Designing a nanobody against the paired amphipathic helix protein Sin3a

A surface that mixes nonpolar side chains, charges and a strand backbone poses three chemical problems at once: a binder must cover the first, complement the second and hydrogen-bond to the third. This site on Sin3a from Mucorales is such a surface, formed from helix, strand and loop. The structures and binding outcomes that follow are computed predictions, and none has been measured.

Target sequence: MDITEEHTKVIKQKDALTFLDDVRSEFPDDNNKVYQEFIAIMVDFRTKEIGTKQVLERTMQLFMGHHSLIQNFLQFLPPGHVLQKPKDLHDSTCIEITTPSGDLIIVDSTRGIVE

Starting nanobody: QVQLVESGGGLVQPGGSLRLSCAASGISISGKFPGWYRQAPGKQRELVARSKPDGSTRYADSVKGRFTISRDNDKSTVYLQMNSLKPEDTAVYYCNILERKSGTGIMTASWGQGTQVTVSS

A model of the two together, with the target as the first chain:
């Protein structure tokens, strides 16, 4: 087809590798514990031990206070997930996620901890 | 066990009115975000109305001025008053309740099974 689609695929692969490096860089003094836990979460998701809700709950807890990591992670959810701004919530800091199974999850990446 | 049960759907002529109810058990709606969605055959599920804890409401553009969401926190019940109904309002209407998951920064939804609304001339 055209070169633009091939270039886009290469950029997305590099972005995924860059994200993994960002996780390691964000937690430099923990002997890779957060990175290793993140990998375990992704393996559980790939093997269908957990679904999108559990992935988001564990990842939000793991990256608590690291808003950029959370925002960047959302870009890597598998195909079939629809991300959009919620039409019904006033603040623009939330992302609405519809899973392939039809579940609805709202993520507020700016709040790490919710009261 | 959380359960949401919609009622009040049915067949109505264009220009008619219906009032939908959503009774919630096993969950309080106080401090939460009950709402209504609808899905017509072959279309994506869409937001119709949302009630927020601060008393504010939000509506899809296609229903503004015709539909009114309300809630009764003491009865854990959410309502949708639908006036001036049009054939394009024909859909299964679902109630949901969004709630924040403490300590996570996410909100999740509980869903009802839906009630059919058919507007036919």

Numbering runs sequentially along each chain. Mutations are in the nanobody, and Sin3a residues are marked "target". Each mutant is built on and compared with the template, the best design so far.

1. The first mutant combines Lys52→Tyr in CDR2 with Leu98→Ile, Ile106→Tyr and Ala109→Ile in CDR3. Lys52 hydrogen-bonds to the target Asp88 backbone, Leu98 and Ala109 meet target Leu104, and Ile106 lies against target Glu57, Ile105 and Val107. The mutant comes out far behind in the prediction, with no reliable pose. Larger side chains may crowd these contacts.

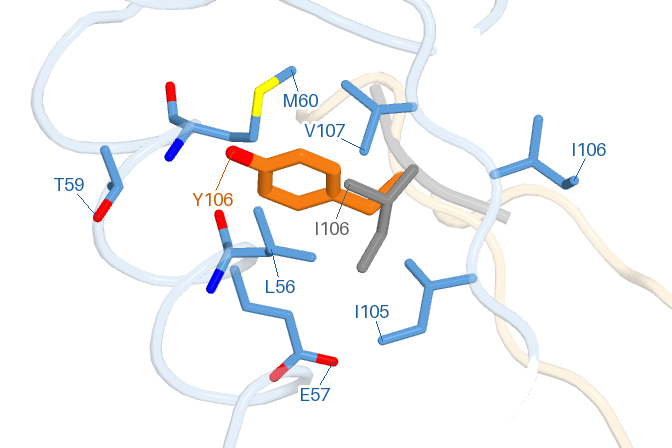
Ile106→Tyr on the template's pose near target Glu57, Ile105 and Val107, with the old side chain gray, the new orange and target residues blue. Only one of the repeated predictions is pictured each time, with dashes for its possible hydrogen bonds; some don't hold up in repeat predictions, and the text doesn't count them.

2. Arg50→Tyr replaces a CDR2 salt bridge partner of target Asp88, while Gly103→Leu and Thr104→Asp alter CDR3 residues that only graze the target. The prediction puts this mutant far behind and cannot place it confidently. Losing the ion pair is one plausible cause.

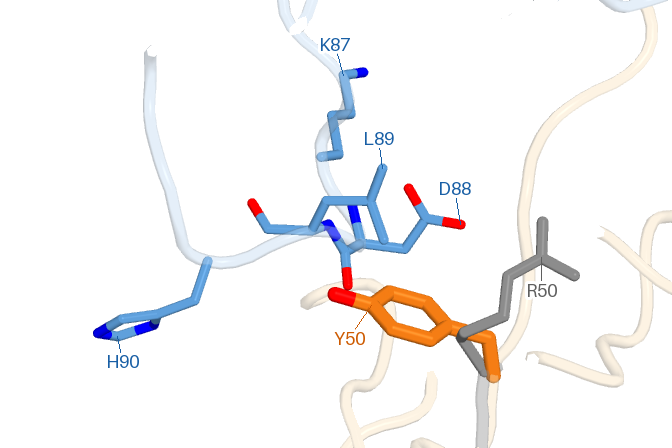
Arg50→Tyr on the template's pose, near target Asp88 and Leu89.

3. Arg100→Tyr, Ser102→Ile, Gly103→Thr and Thr104→Val rework a CDR3 stretch that touches the target lightly at most. The result falls far behind, without a dependable pose. Contacts do not explain this, though branched residues may change the loop's shape.

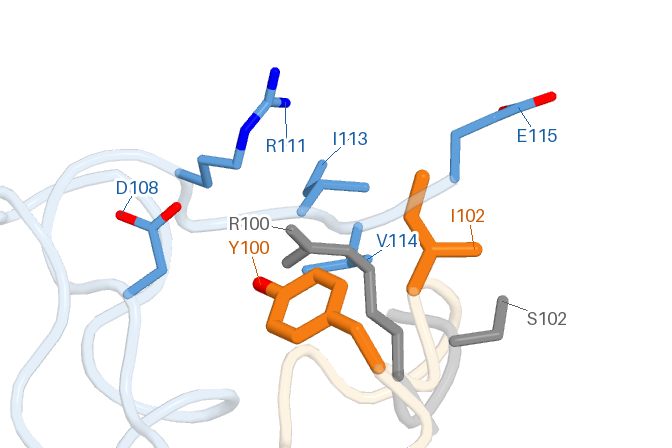
Arg100→Tyr and Ser102→Ile on the template's pose, near target Asp108 and Arg111.

4. Arg50→Tyr, Arg58→Met, Leu98→Glu and Arg100→Asn come together. Arg50 and Arg58 meet target Asp88, Leu98 covers target Leu104 and Ile106, and Arg100 brushes target Asp108. This mutant comes out far behind, its placement uncertain. It both removes a salt bridge and puts charge at a nonpolar contact, and either could be costly.

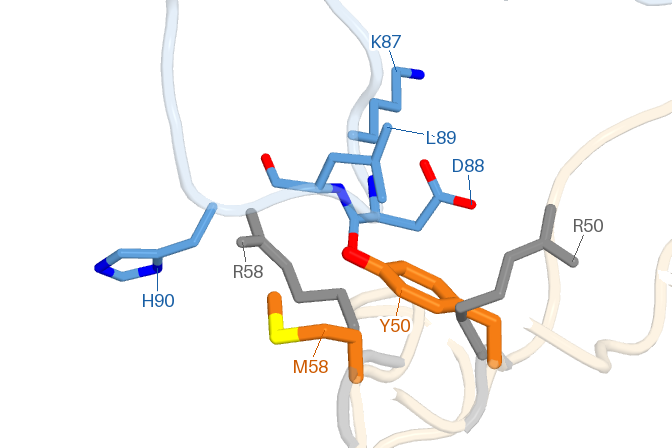
Arg50→Tyr and Arg58→Met on the template's pose, near target Lys87 and Asp88.

5. Phe33→Leu shrinks a CDR1 residue resting on target Leu89. With it come Gly103→Ala, at the interface's edge, and Thr108→Asn, where CDR3 meets target Lys53. The mutant comes out behind in the prediction. No clear pose emerges, but leucine may cover target Leu89 less well than a ring.

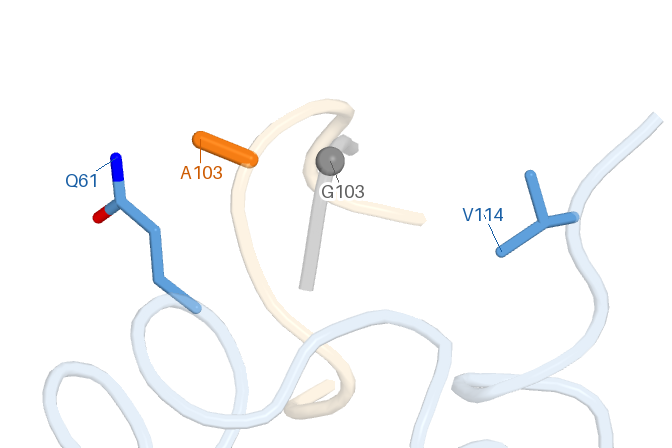
Gly103→Ala near target Gln61 and Val114.

6. Arg58→Ser shortens a CDR2 residue that touches target Asp88 and hydrogen-bonds to the target Lys87 backbone. Ser102→Arg changes one with no lasting contact. The pair comes out ahead in the prediction and becomes the template. Ser58 still meets target Asp88 but loses the backbone bond, and Arg102 finds no partner. The contacts leave the gain unexplained, although serine may fit this spot more easily.

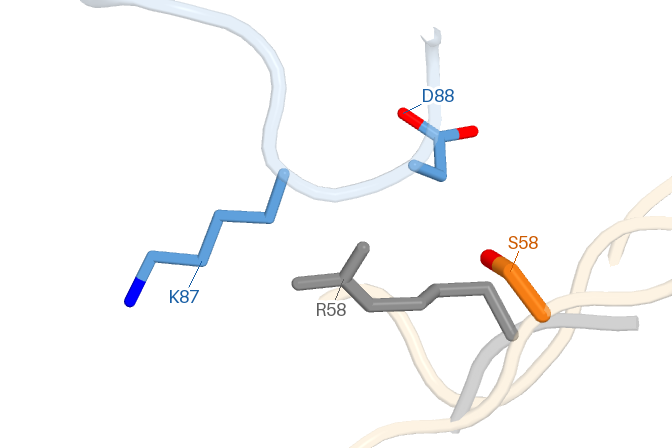
Arg58→Ser beside target Lys87 and Asp88.

7. Lys52→Met, Gly105→Pro and Thr108→Tyr follow. Lys52 and Gly105 hydrogen-bond to the backbones of target Asp88 and Asp108 respectively, and Thr108 touches target Lys53. The mutant comes out ahead, and all three mutations are carried forward. Met52 trades its bond for packing against target Asp88 and Leu89. Pro105 keeps its backbone bond and adds target Met60, while Tyr108 spans target Lys53, Glu57 and Ile105 and hydrogen-bonds to that glutamate. Broader packing and a stiffer loop probably outweigh the contacts that nanobody Thr104 and Ile106 lose.

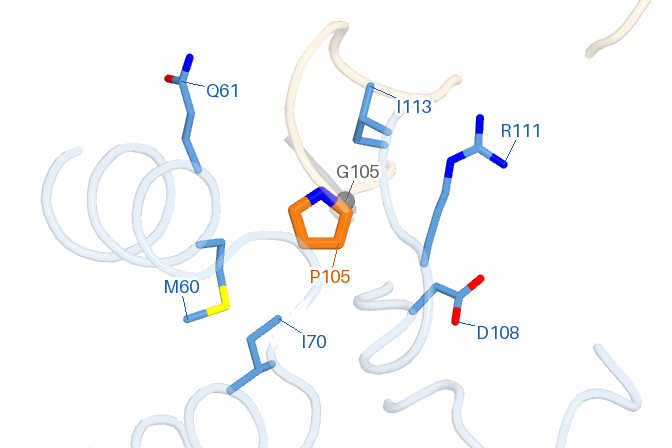
Gly105→Pro near target Met60 and Asp108.

8. In Asn96→Asp, Arg100→Ser and Gly103→Phe, Asn96 grazes target Leu104, Gly103 skims the target helix, and Arg100 lies against the like-charged target Arg111. The prediction leaves this mutant far behind, with no settled pose. Any relief from repulsion may be outweighed by the new acid or by bulk in place of glycine.

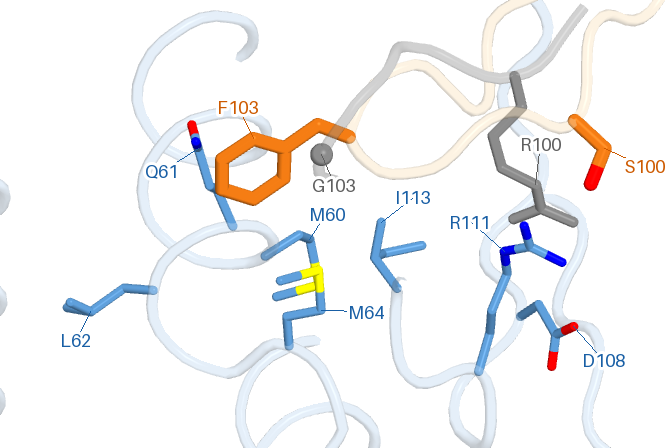
Gly103→Phe and Arg100→Ser on the template's pose, near target Gln61, Met64 and Arg111.

9. Met52→Thr, Pro53→Ser and Lys101→Pro alter, in order, a contact with target Asp88 and Leu89, a CDR2 residue without steady contact, and a contact with target Glu57. The mutant comes out far behind and lacks a trustworthy pose. Threonine may be too short, or proline may distort CDR3.

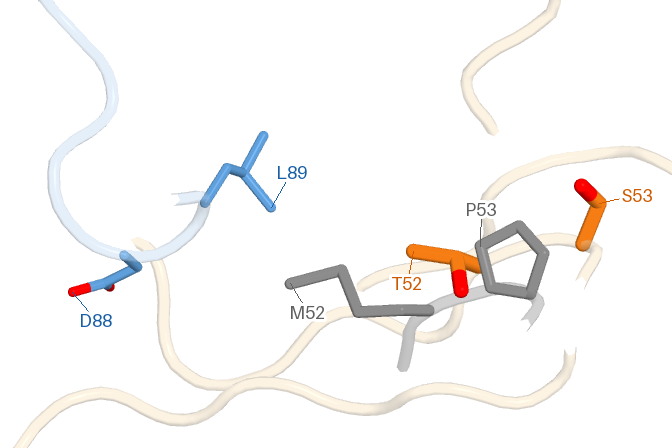
Met52→Thr and Pro53→Ser near target Asp88 and Leu89.

10. Phe33→Trp enlarges the ring on target Leu89, while Pro34→Val, Pro53→Ser and Ser56→Arg change CDR1 and CDR2 residues with no steady contact. This mutant comes out far ahead in the prediction and becomes the template. Trp33 reaches both target Leu89 and Ile106, plausibly linking two nonpolar patches. Target Glu96 gains a hydrogen bond from framework Tyr37 and a salt bridge from Arg50, and Arg100 no longer sits close to target Arg111. The other three mutations make no stable contacts but may reshape the loops, so tryptophan cannot take sole credit.

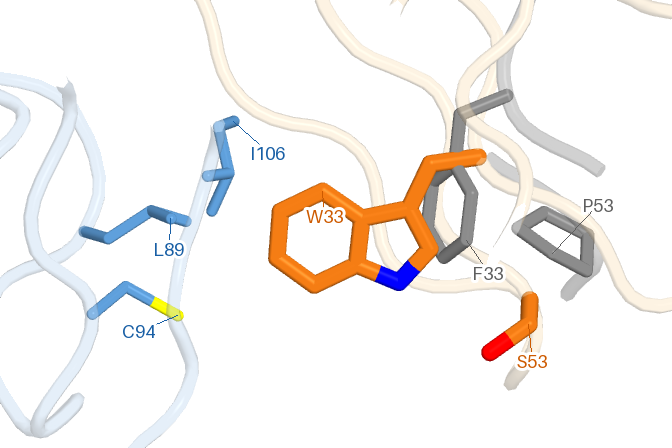
Phe33→Trp and Pro53→Ser with target Leu89, Cys94 and Ile106.

11. Ser58→Thr, Pro105→Lys and Ala109→Ile each enlarge a contact residue. Ser58 now hydrogen-bonds to target Asp88, Pro105 rests on target Met60 and Val107, and Ala109 pairs backbones with target Leu104. Far behind in the prediction, the mutant has no convincing pose. These close contacts may leave little spare room.

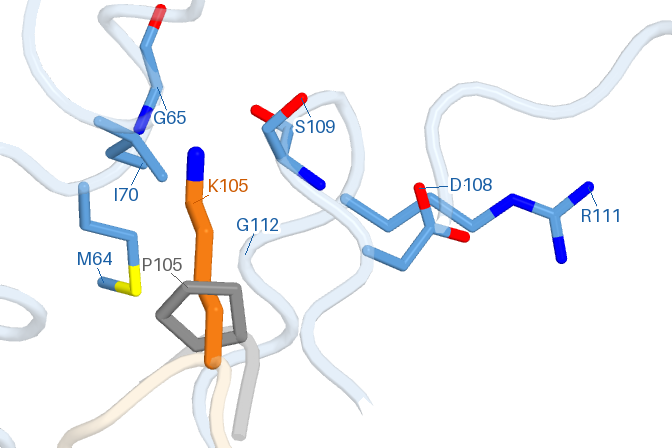
Pro105→Lys on the template's pose, near target Met64, Ile70 and Asp108.

12. Leu98→Asp and Pro105→Val change residues on target Ile106 and Met60 respectively, while Arg100→Lys and Arg102→Lys conserve charge where contact is faint or absent. The mutant comes out far behind and cannot be positioned reliably. A carboxylate against isoleucine is a likely liability, as is losing proline's constraint.

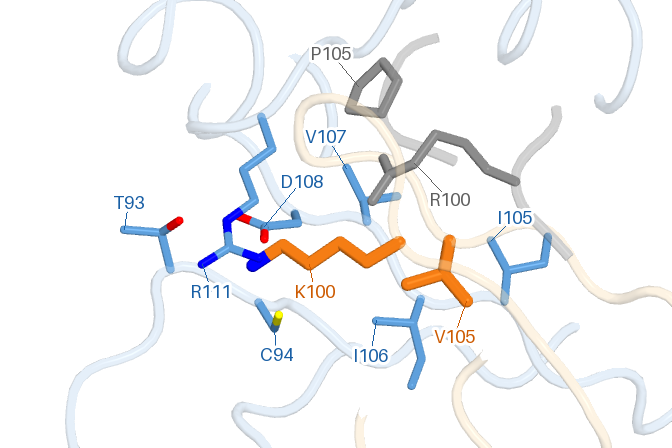
Pro105→Val and Arg100→Lys on the template's pose, near target Val107, Asp108 and Arg111.

13. Trp33→Leu, Leu98→Tyr and Tyr108→Gln move aromatic bulk around. Trp33 and Leu98 share target Ile106, and Tyr108 bonds to target Glu57. The prediction places the mutant behind. Tyr98 hydrogen-bonds to target Glu96 and packs more widely, but Leu33 reaches only target Leu89 and Gln108 scarcely touches anything. One new ring apparently cannot repay the loss of two.

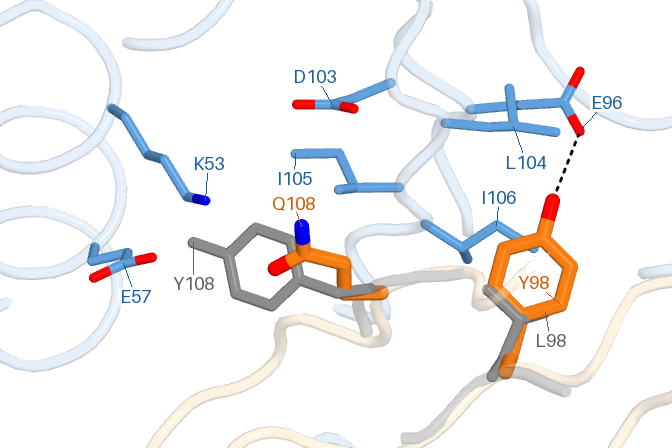
Tyr108→Gln and Leu98→Tyr with target Lys53, Glu57, Glu96 and Ile106.

14. Ser58→Tyr and Pro105→Asn replace partners of target Asp88 and Met60, while Glu99→Asn and Arg102→Pro change residues without steady contact. The mutant comes out far behind. Asn105 adds hydrogen bonds to the target backbone, but Tyr58 loses serine's bond, and Arg50 and Met52 leave target Leu89. Disturbed packing on this target loop may outweigh the added bonds.

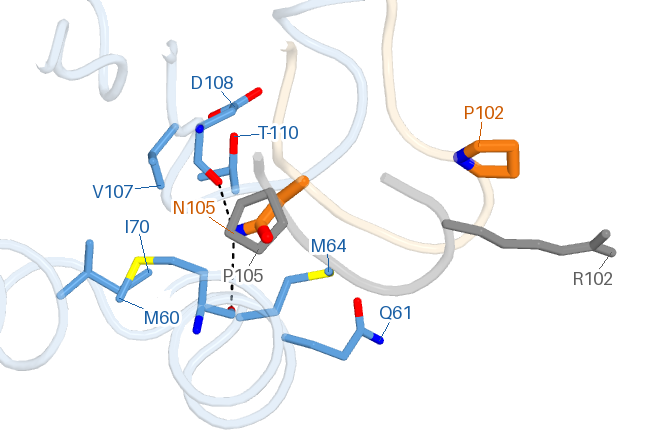
Pro105→Asn and Arg102→Pro near target Met60, Met64 and Asp108.

15. Leu98→Ile, Ile106→Leu and Tyr108→Glu come next. Leu98 touches target Ile106, the nanobody's Ile106 lies on target Leu56, Glu57 and Met60, and Tyr108 spans target Lys53 and Glu57. This combination lands far behind in the prediction. Both aliphatic replacements keep their contacts. Glu108 forms a salt bridge with target Lys53 but also approaches target Glu57, so repulsion and the missing ring are the likeliest costs.

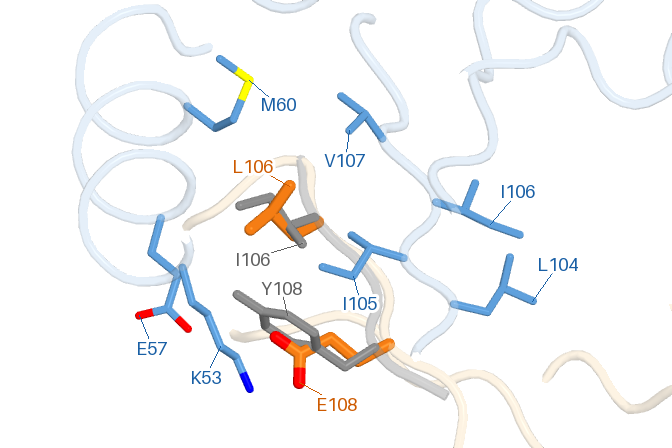
Ile106→Leu and Tyr108→Glu with target Lys53, Glu57 and Met60.

16. Ser58→Ile, Leu98→Phe and Pro105→Asn alter contacts with target Asp88, Ile106 and Met60 respectively, and Arg102→Pro a residue with none. The mutant comes out far behind. Phe98 adds target Leu104 and Asn105 adds a backbone bond, but Ile58 meets target Leu89 instead of Asp88. That aspartate also loses Arg50 and framework Leu47, which probably matters more than the gains.

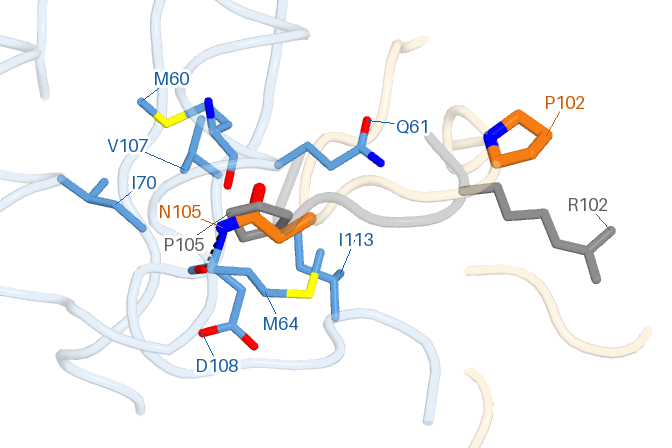
Pro105→Asn and Arg102→Pro with target Met60, Val107 and Asp108.

17. Ser58→Pro removes the hydroxyl near target Asp88, and Gly103→Ala adds a methyl where CDR3 skims target Gln61 and Met64. The pair finishes far behind in the prediction. Pro58 packs without hydrogen-bonding, Ala103 gains nothing, and Lys101 loses its salt bridge to target Glu57. Either mutation may strain its loop.

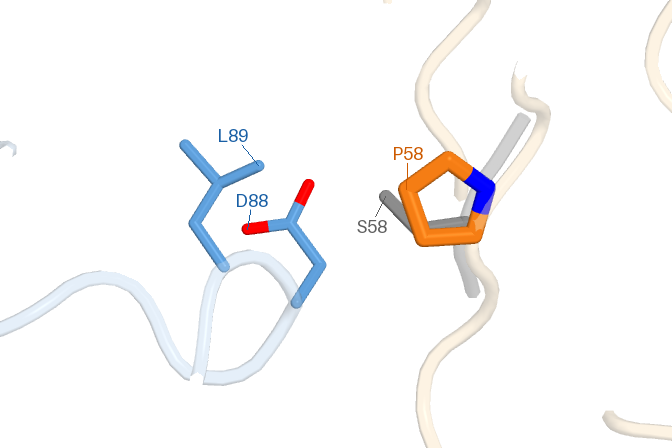
Ser58→Pro beside target Asp88 and Leu89.

18. Pro105→His and Tyr108→Lys replace rings lying on target Met60 and Glu57 respectively. The mutant comes out far behind, and its pose shifts. His105 pairs backbones with target Ile106 instead of Asp108, Lys108 only grazes target Asp103, and Trp33 and Arg50 lose contacts with the target loop. The two original rings probably help hold CDR3 in register.

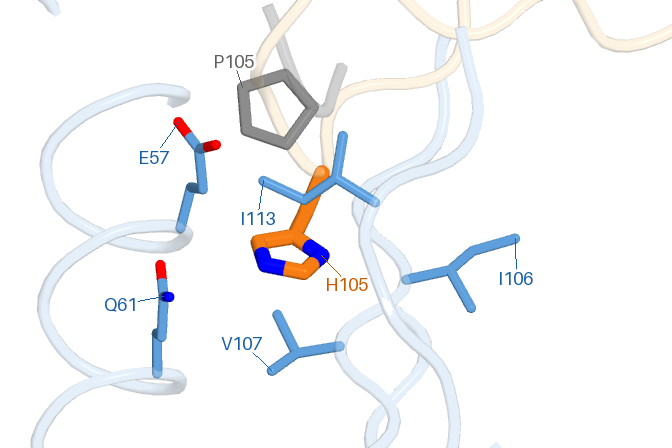
Pro105→His near target Glu57, Ile106 and Val107, with the template laid onto the new pose.

19. Arg50→Ser, Lys101→Arg, Gly103→Ser and Pro105→Thr are combined. Arg50 bridges target Asp88 and Glu96, Lys101 pairs with target Glu57, Gly103 skims the target helix, and Pro105 covers target Met60. The prediction puts the mutant far behind, with no credible pose. Losing both Arg50 salt bridges is a likely contributor.

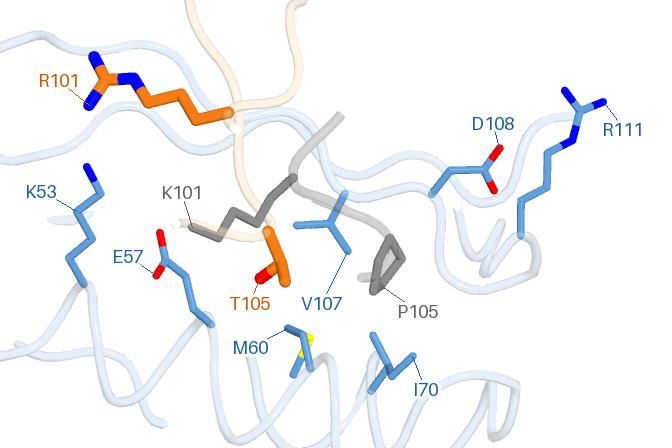
Pro105→Thr and Lys101→Arg on the template's pose, near target Glu57, Met60 and Asp108.

The best design is mutant 10, which also carries the mutations of mutants 6 and 7. It comes out far ahead of the starting nanobody in the prediction, with a confidently modelled interface.

Final nanobody: QVQLVESGGGLVQPGGSLRLSCAASGISISGKWVGWYRQAPGKQRELVARSMSDGRTSYADSVKGRFTISRDNDKSTVYLQMNSLKPEDTAVYYCNILERKRGTPIMYASWGQGTQVTVSS

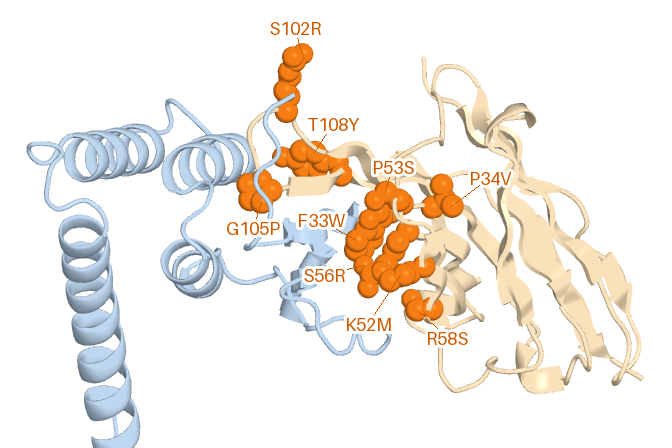
The final complex, with the target pale blue, the nanobody pale orange and side chains that differ from the start as orange spheres.

The predictions favor a CDR3 that pairs its backbone with the target strand, through nanobody Pro105, Met107 and Ala109. Against the target helix they favor proline at 105, an aliphatic residue at 106, tyrosine at 108 and a positive Lys101 facing target Glu57. Target Leu89, Leu104 and Ile106 call for nonpolar cover, supplied by Trp33, Met52, Leu98 and framework Trp111. Target Asp88 and Glu96 are best met by Arg50, supported by hydroxyls from the small Ser58 and from Tyr37.

The predictions disfavor charge at nanobody positions 98 and 108, smaller side chains at 33, and replacing Arg50, Ser58, Gly103 or Pro105. Because every mutation was tested alongside others, these preferences are inferences. The recurring pattern is that a new local contact does little for predicted binding when established contacts are lost with it.